# Side-chain replacements in a minibinder against a Sporosarcina DinB family protein

The target is a DinB family protein from Sporosarcina.

Target sequence: MGEHIISGLQQYVQWVESLRALPEKDASMPYADGKWSPKEILMHMAEWDRFTLEERLPYMKDSSKVGEVLTDIPFNAFNAEAARKAKELTFDEIRIYAVDMRSRLLSDLAQLEEEQWDAPIRIGEFTITTRQYFADFIEHDKHHKMQIDSLQVI

Starting binder: SPLTDAERLRRIADRLQRKYLEAVRAGDRIAEDELAVAIKELRELAERGLPMKAISGFARPVILMYGPSQ

This is the structural model for those sequences.
């Protein structure tokens, strides 16, 4: 069952690498009028992967931390910083960074035992398994993938 | 007494609505979009009398990113 989740998270890497076909000029433009750019979207996803890697995954890997409550972050400031970074980097740099963050997550997840996949984590008032956490973030990936893919000929 | 699932769904949606207004005020357009999608789902589930376990698709990661209370 962990293999299914790992496979779904890994599809993101192949998709991000395929975005090398999107020129920098197009990646810097909003995907739709009044919206945000592919660079902003991809950096947003990469920074939430970094947050998961740094702040949530340690609780999934360490059975002595089961039951500890993970807290909220100032998400507007966090998202604003991701948007700011996106403007300072090229799309090539953002793609490489996004792949690196996801690859580090995948490396750690490959080490989990099946019991750890079903271990509960607590985020605020919610209890969720590690398996469900990453299944949920596969859906987050799909949401933003649809936004960027809307720029490409189908 | 414990809340019904519809009451829980509405409370989560109302909290996300407050976070949505914060995102609008802050110019956080990505969070604004994500919150709008999640709020719509949660309110629809509550209106239909569906249980908490019916939260699916996109709403759960939005709750996990933006929704925890302190």
């Amino acid at each position: 069952m962990g293999e299914h989740i790992i496979s779904g998270l890994q599809q993101y890497v192949q998709w991000v690498e395929s975005l090398r076909a999107l020129p920098e000029k197009d990646a810097s433009m909003p995907y739709a009028d009044g919206k945000w750019s592919p660079k902003e979207i991809l950096m947003h996803m990469a920074e939430w992967d970094r947050f998961t890697l740094e702040e949530r995954l340690p609780y999934m890997k360490d059975s002595s931390k089961v039951g500890e409550v993970l807290t909220d972050i100032p998400f507007n400031a966090f998202n604003a910083e991701a948007a700011r970074k996106a403007k300072e980097l090229t799309f090539d740099e953002i793609r490489i960074y996004a792949v690196d963050m996801r690859s580090r997550l995948l490396s750690d997840l490959a080490q989990l035992e099946e019991e750890q996949w079903d271990a509960p984590i607590r985020i605020g008032e919610f209890t969720i398994t590690t398996r469900q956490y990453f299944a949920d973030f596969i859906e987050h990936d799909k949401h933003h993938k649809m936004q960027i893919d809307s720029l490409q000929v189908i | 007494s414990p809340l019904t699932d519809a009451e829980r769904l509405r409370r989560i949606a109302d909290r996300l609505q407050r976070k949505y207004l914060e995102a609008v005020r802050a110019g956080d357009r990505i969070a604004e979009d994500e919150l709008a999608v999640a709020i719509k789902e949660l309110r629809e589930l509550a209106e239909r009398g569906l249980p908490m376990k019916a939260i699916s698709g996109f709403a759960r990661p939005v709750i996990l990113m933006y929704g925890p209370s302190q």

All structures and binding effects described here come from computation rather than measurement.

## Round 1

Introducing R15→H, A23→R and L64→M into the binder is predicted to lower binding. In helix 1, H15 loses the arginine's salt bridge to target E125, while position 23 still only grazes target N76. In helix 3, M64 keeps target I123 and I128 and adds F126, but gives up Y133 and a backbone hydrogen bond to R56. The pose also shifts, so blame is hard to assign.

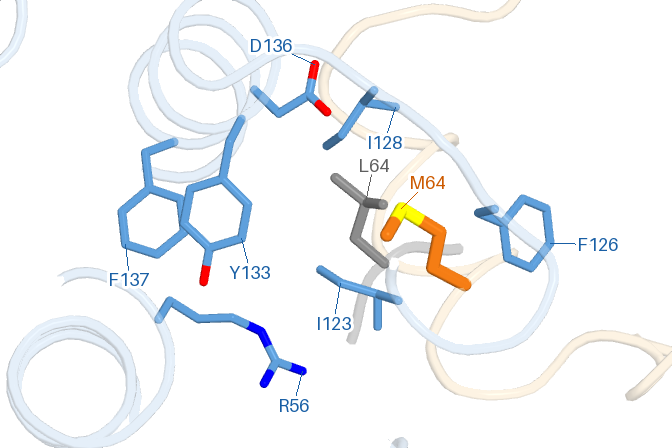
L64→M near target R56, I123, I128 and Y133, with the old side chain gray, the new one orange and target residues blue. In every panel, a dashed line is a polar contact in that particular model; the description keeps to bonds found in a majority of the models.

## Round 2

The A23→V, L64→F variant, built from the running best, is predicted to be much the weaker binder. V23 has no stable contact, whereas F64 keeps the leucine's partners and adds target F126. Helix 1 and the following loop lose contacts with target F75 and N76, perhaps because a bulkier side chain changes how the binder sits.

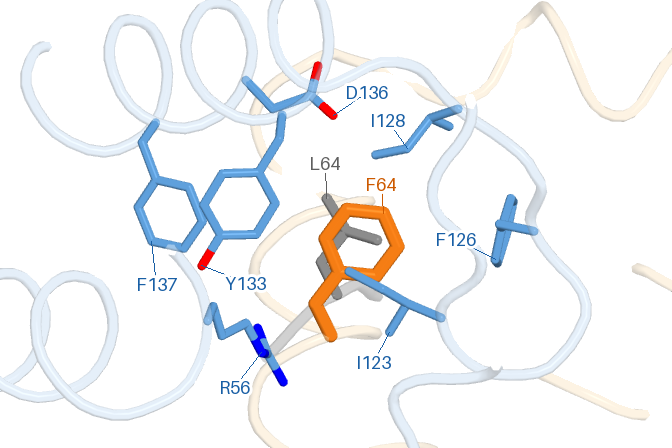
L64→F with target I123, F126, I128 and Y133.

## Round 3

The binder with E34→L, P61→L and I63→V roughly matches the running best in predicted binding. In helix 2, L34 trades hydrogen bonds to target H44, H140 and H144 for packing against H140 and H143. In helix 3, L61 extends the proline's contacts to target Y133, and V63 still meets target F126. Added nonpolar contact may offset the lost hydrogen bonds.

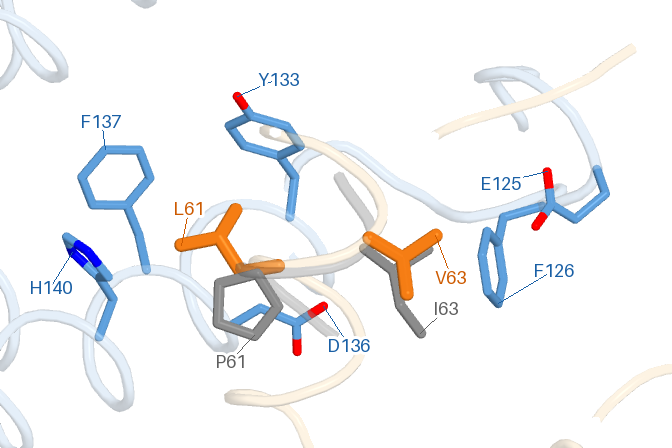
P61→L and I63→V with target F126, Y133, F137 and H140.

## Round 4

Introducing K19→L and S69→N should leave predicted binding about the same. L19 lies against target F75, as the lysine did, suggesting that a hydrocarbon stretch is enough there. In the binder's tail, N69 exchanges a backbone hydrogen bond to target E125 for hydrogen bonds to T71 and D72. The starting design remains the running best.

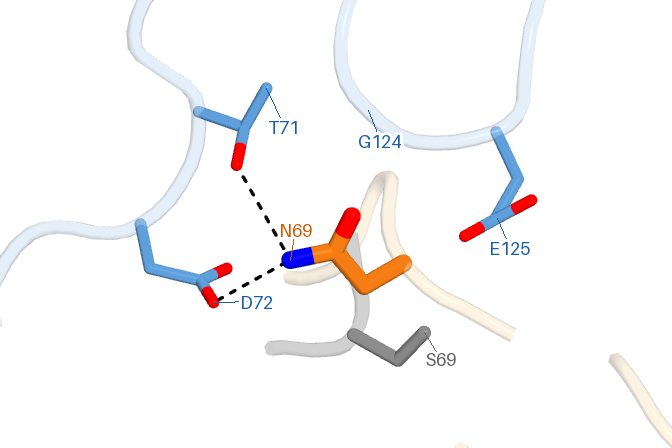
S69→N with target T71, D72 and E125.

## Round 5

The A26→K, E34→D variant is computed to be the weaker binder. K26, in helix 1, touches target N76 just as the alanine did. D34 keeps the negative charge but is one carbon shorter, and the hydrogen bonds to target H44, H140 and H144 disappear. The likely problem is reach, with no substantial packing gained at this position in return.

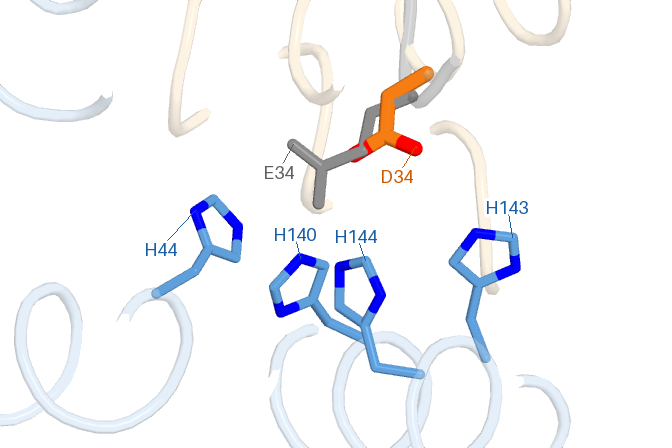
E34→D with target H44, H140, H143 and H144.

## Round 6

The binder with K19→L, E34→H and M65→W is predicted to underperform the running best by a wide margin. It cannot be placed reliably, so its contacts are unknown. M65, in helix 3, normally sits among target W48, F137 and H140, where a rigid indole may not fit, and H34 removes the carboxylate facing the target histidines. L19 was tolerated in round 4, making it the least likely cause.

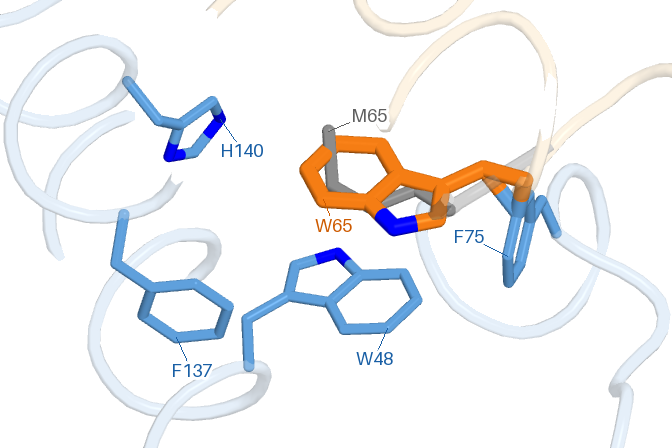
M65→W with target W48, F75, F137 and H140.

## Round 7

Introducing F58→H, P61→K and M65→Y is expected to lower binding. In helix 3, H58 and K61 keep their predecessors' partners, but bring polar groups against target rings such as H140. Y65 retains target W48 and loses F137 and H140. I suspect a flexible methionine fits this site better than a ring, though the replacements are not separated.

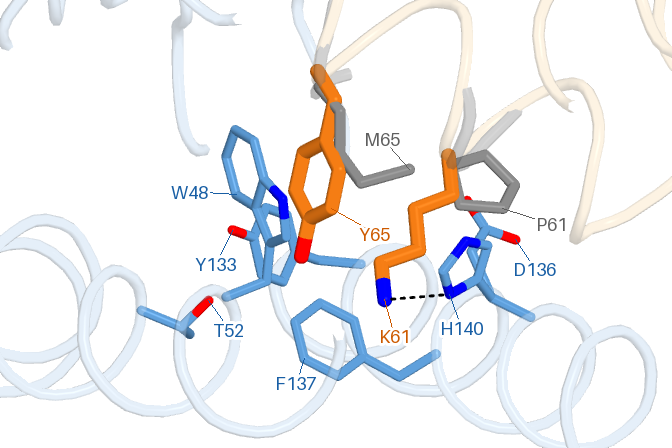
M65→Y and P61→K with target W48, D136, F137 and H140.

## Round 8

The A26→Y, V37→E, L64→N variant is modelled as a far weaker binder. Y26 adds target A77, and E37, in helix 2, just brushes target H143. N64 gains a hydrogen bond to target D136 but loses I123, I128 and the backbone bond to R56. An amide is probably a poor substitute for leucine on this hydrophobic patch.

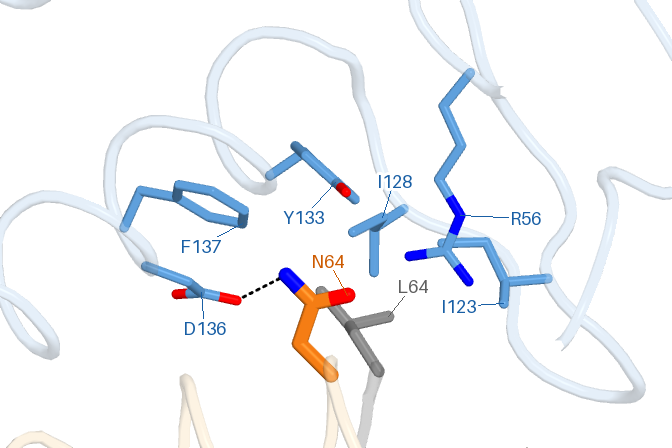
L64→N with target I123, I128, Y133 and D136.

## Round 9

The binder with I12→L and M65→I is predicted to outbind the running best, and both replacements are carried forward. The contacts offer little explanation. In helix 1, L12 touches target F126 more lightly than the isoleucine did, while I65 keeps target W48, F137 and H140. Elsewhere, binder D33 gains a salt bridge to target K35, but binder L64 loses its backbone bond to target R56.

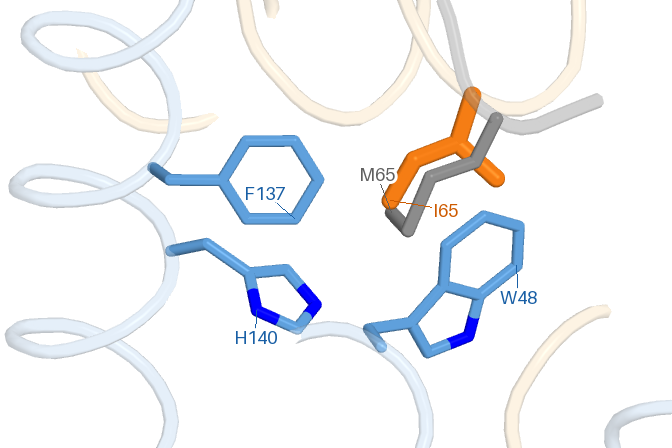
M65→I with target W48, F137 and H140.

## Round 10

Introducing F58→Y, R60→M and P61→M leaves predicted binding essentially intact, and the running best stands. Y58 rests on target H140 and H143 like the phenylalanine. M60 forfeits the salt bridge to target D136, while M61 gains target Y133 and F137 and releases E139. The loss and the added aromatic contact may cancel.

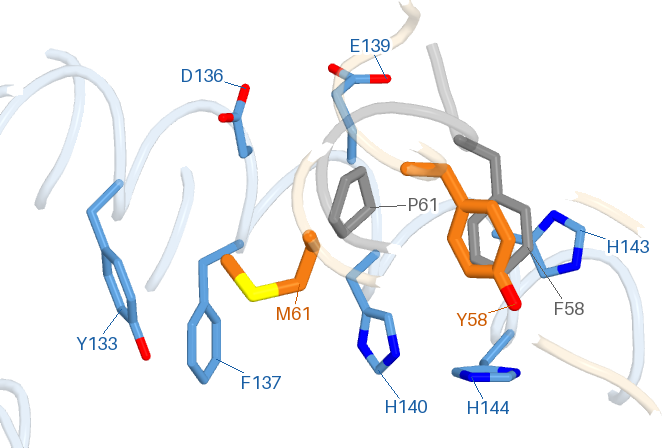
P61→M and F58→Y with target Y133, F137, H140 and H143.

## Round 11

The I63→L, Q70→I variant is predicted to be the weaker binder. L63 retains only marginal contact with target F126. At the binder's C terminus, I70 cannot make the glutamine's hydrogen bond to target E125, and binder P68 loses its backbone bond to that residue too. Both replacements plausibly loosen the hold on this stretch of the target.

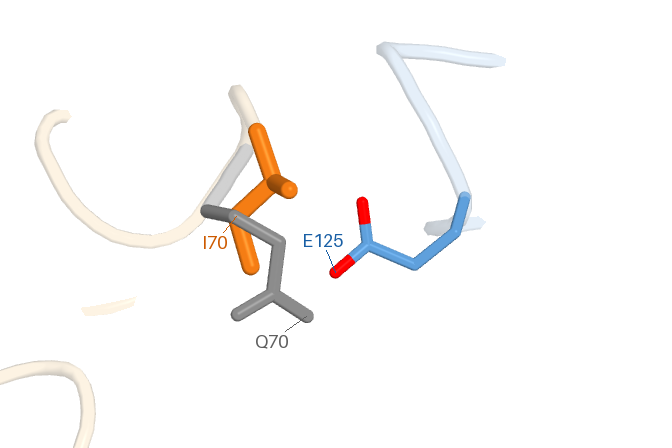
Q70→I with target E125.

## Round 12

The binder with E22→A, D28→E and A31→F falls far below the running best in the prediction, with no dependable pose. In the running best, helix 1 residue E22 hardly contacts the target, loop residue D28 hydrogen-bonds to target N76 and N79, and helix 2 residue A31 lies against target F75. Lengthening D28 could spoil those bonds, and a ring at 31 could crowd the interface.

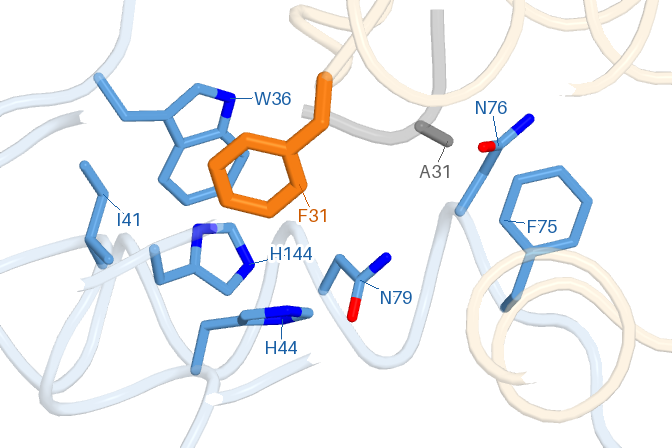
A31→F with target H44, F75, N76 and N79.

## Round 13

Introducing E34→I and Y66→R is predicted to lower binding sharply, and no trustworthy pose emerges. I34 cannot hydrogen-bond to the target histidines, although leucine was tolerated there in round 3. R66 removes a helix 3 ring that lies against target F75 and hydrogen-bonds to N79. A positive charge in these aromatic surroundings may be costly, especially with E34 also gone.

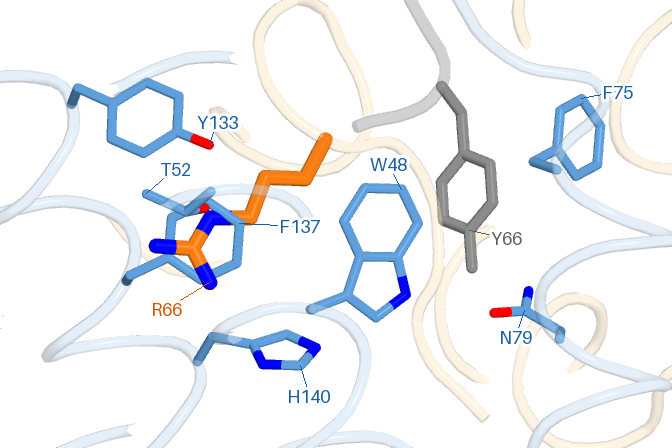
Y66→R, laid onto the earlier design's pose, with target W48, F75 and N79.

## Round 14

The R15→S, E22→K, D33→F variant is computed to bind more weakly than the running best. S15 loses the salt bridge to target E125, as H15 did, and K22 remains peripheral. In helix 2, F33 keeps target W36 but gives up the salt bridge to K35. Losing these charge pairs is a reasonable explanation.

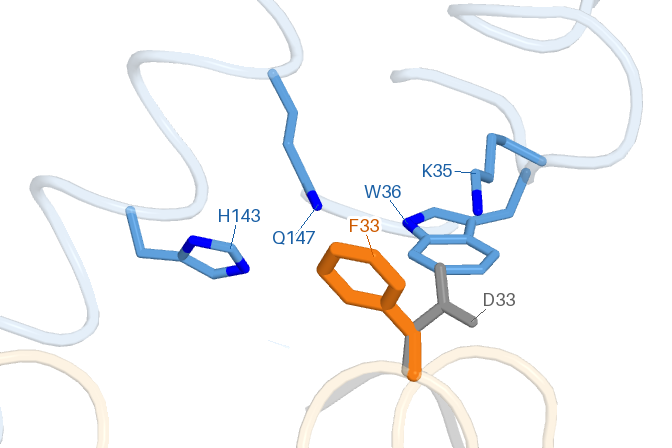
D33→F with target K35 and W36.

## Round 15

The binder with D33→M, E34→P and F58→I is expected to underperform the running best badly, and its position on the target is uncertain. It lacks the carboxylates that engaged target K35 and the histidines, as well as the ring against target H140 and H143. Proline, having no backbone NH, may also distort helix 2.

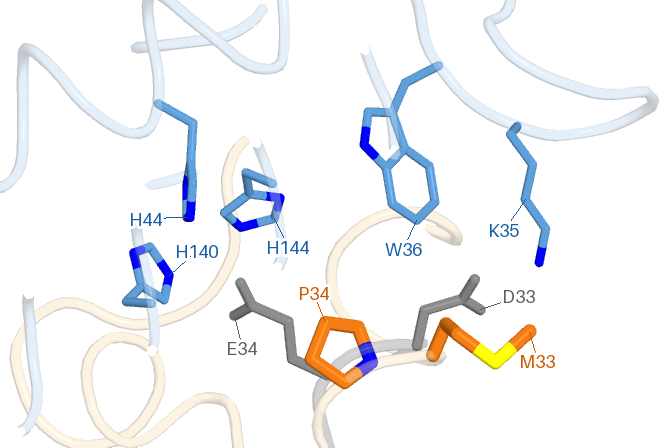
E34→P and D33→M, laid onto the earlier design's pose, with target K35, W36, H44 and H140.

## Round 16

Introducing P61→M, I65→M and P68→Q is predicted to raise binding, and this variant becomes the running best. M61 again reaches target Y133 and F137, now with the binder's R60 retained. The restored M65 touches target W48 and H140 but not F137. In the tail, Q68 keeps target I123 and hydrogen-bonds to the backbone of G124, replacing the proline's backbone bond to E125. Binder L64 also recovers its bond to target R56. No single replacement can take the credit.

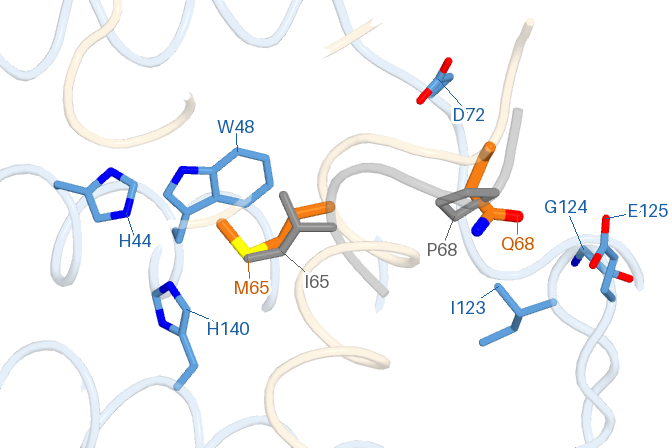
P68→Q and I65→M with target W48, I123, G124 and H140.

## Round 17

The D33→N, F58→H, M61→E variant is predicted to be the weaker binder. N33 keeps target W36 but loses the hydrogen bonds that D33 now makes to H143 and Q147. H58 loses target E139. E61 gives up target Y133 and puts a negative charge close to D136, where repulsion probably contributes to the decline.

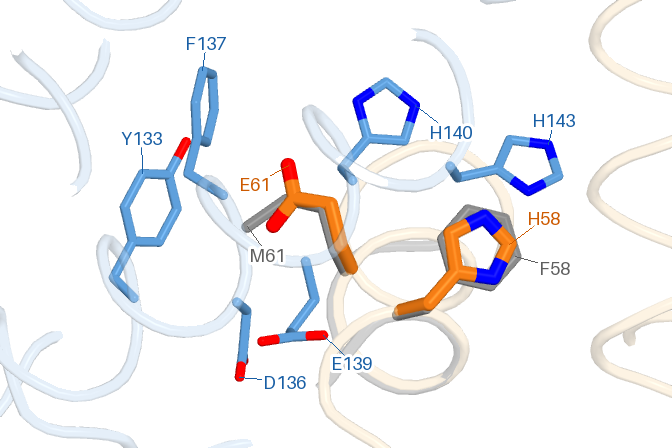
M61→E and F58→H with target Y133, D136, E139 and H140.

## The final design

The round 16 design is the best overall, with a confidently modelled interface and predicted binding far better than the start. Its net replacements are I12→L, P61→M and P68→Q.

Final binder: SPLTDAERLRRLADRLQRKYLEAVRAGDRIAEDELAVAIKELRELAERGLPMKAISGFARMVILMYGQSQ

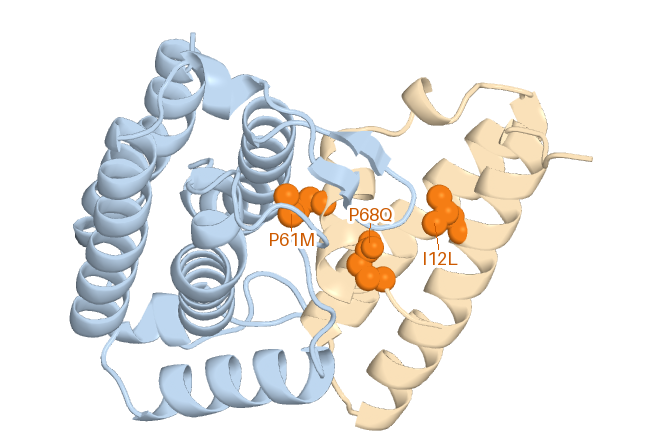
The whole final complex, with the target pale blue, the binder pale orange and side chains that differ from the start as orange spheres.

## What this target wants

Since replacements always came in groups, each preference is an inference. On the binder's helix 3, the predictions favor a largely nonpolar face: phenylalanine or tyrosine at 58 against target H140 and H143, methionine at 61 against Y133 and F137, leucine at 64 against I123 and I128, methionine or isoleucine at 65 against W48, and tyrosine at 66 against F75.

Around that face, they favor keeping binder R15 opposite target E125, D28 opposite N79, D33 near H143, a small residue at 31, and glutamine at 68 by the target's G124. Binder E34 suits the target's histidine cluster, although leucine can be tolerated. Positions 19 and 69 appear more forgiving.

The predictions argue against charge at 61 or 66, histidine at 58, rings at 31, 64 or 65, a polar residue at 64, and aspartate, histidine, isoleucine or proline at 34.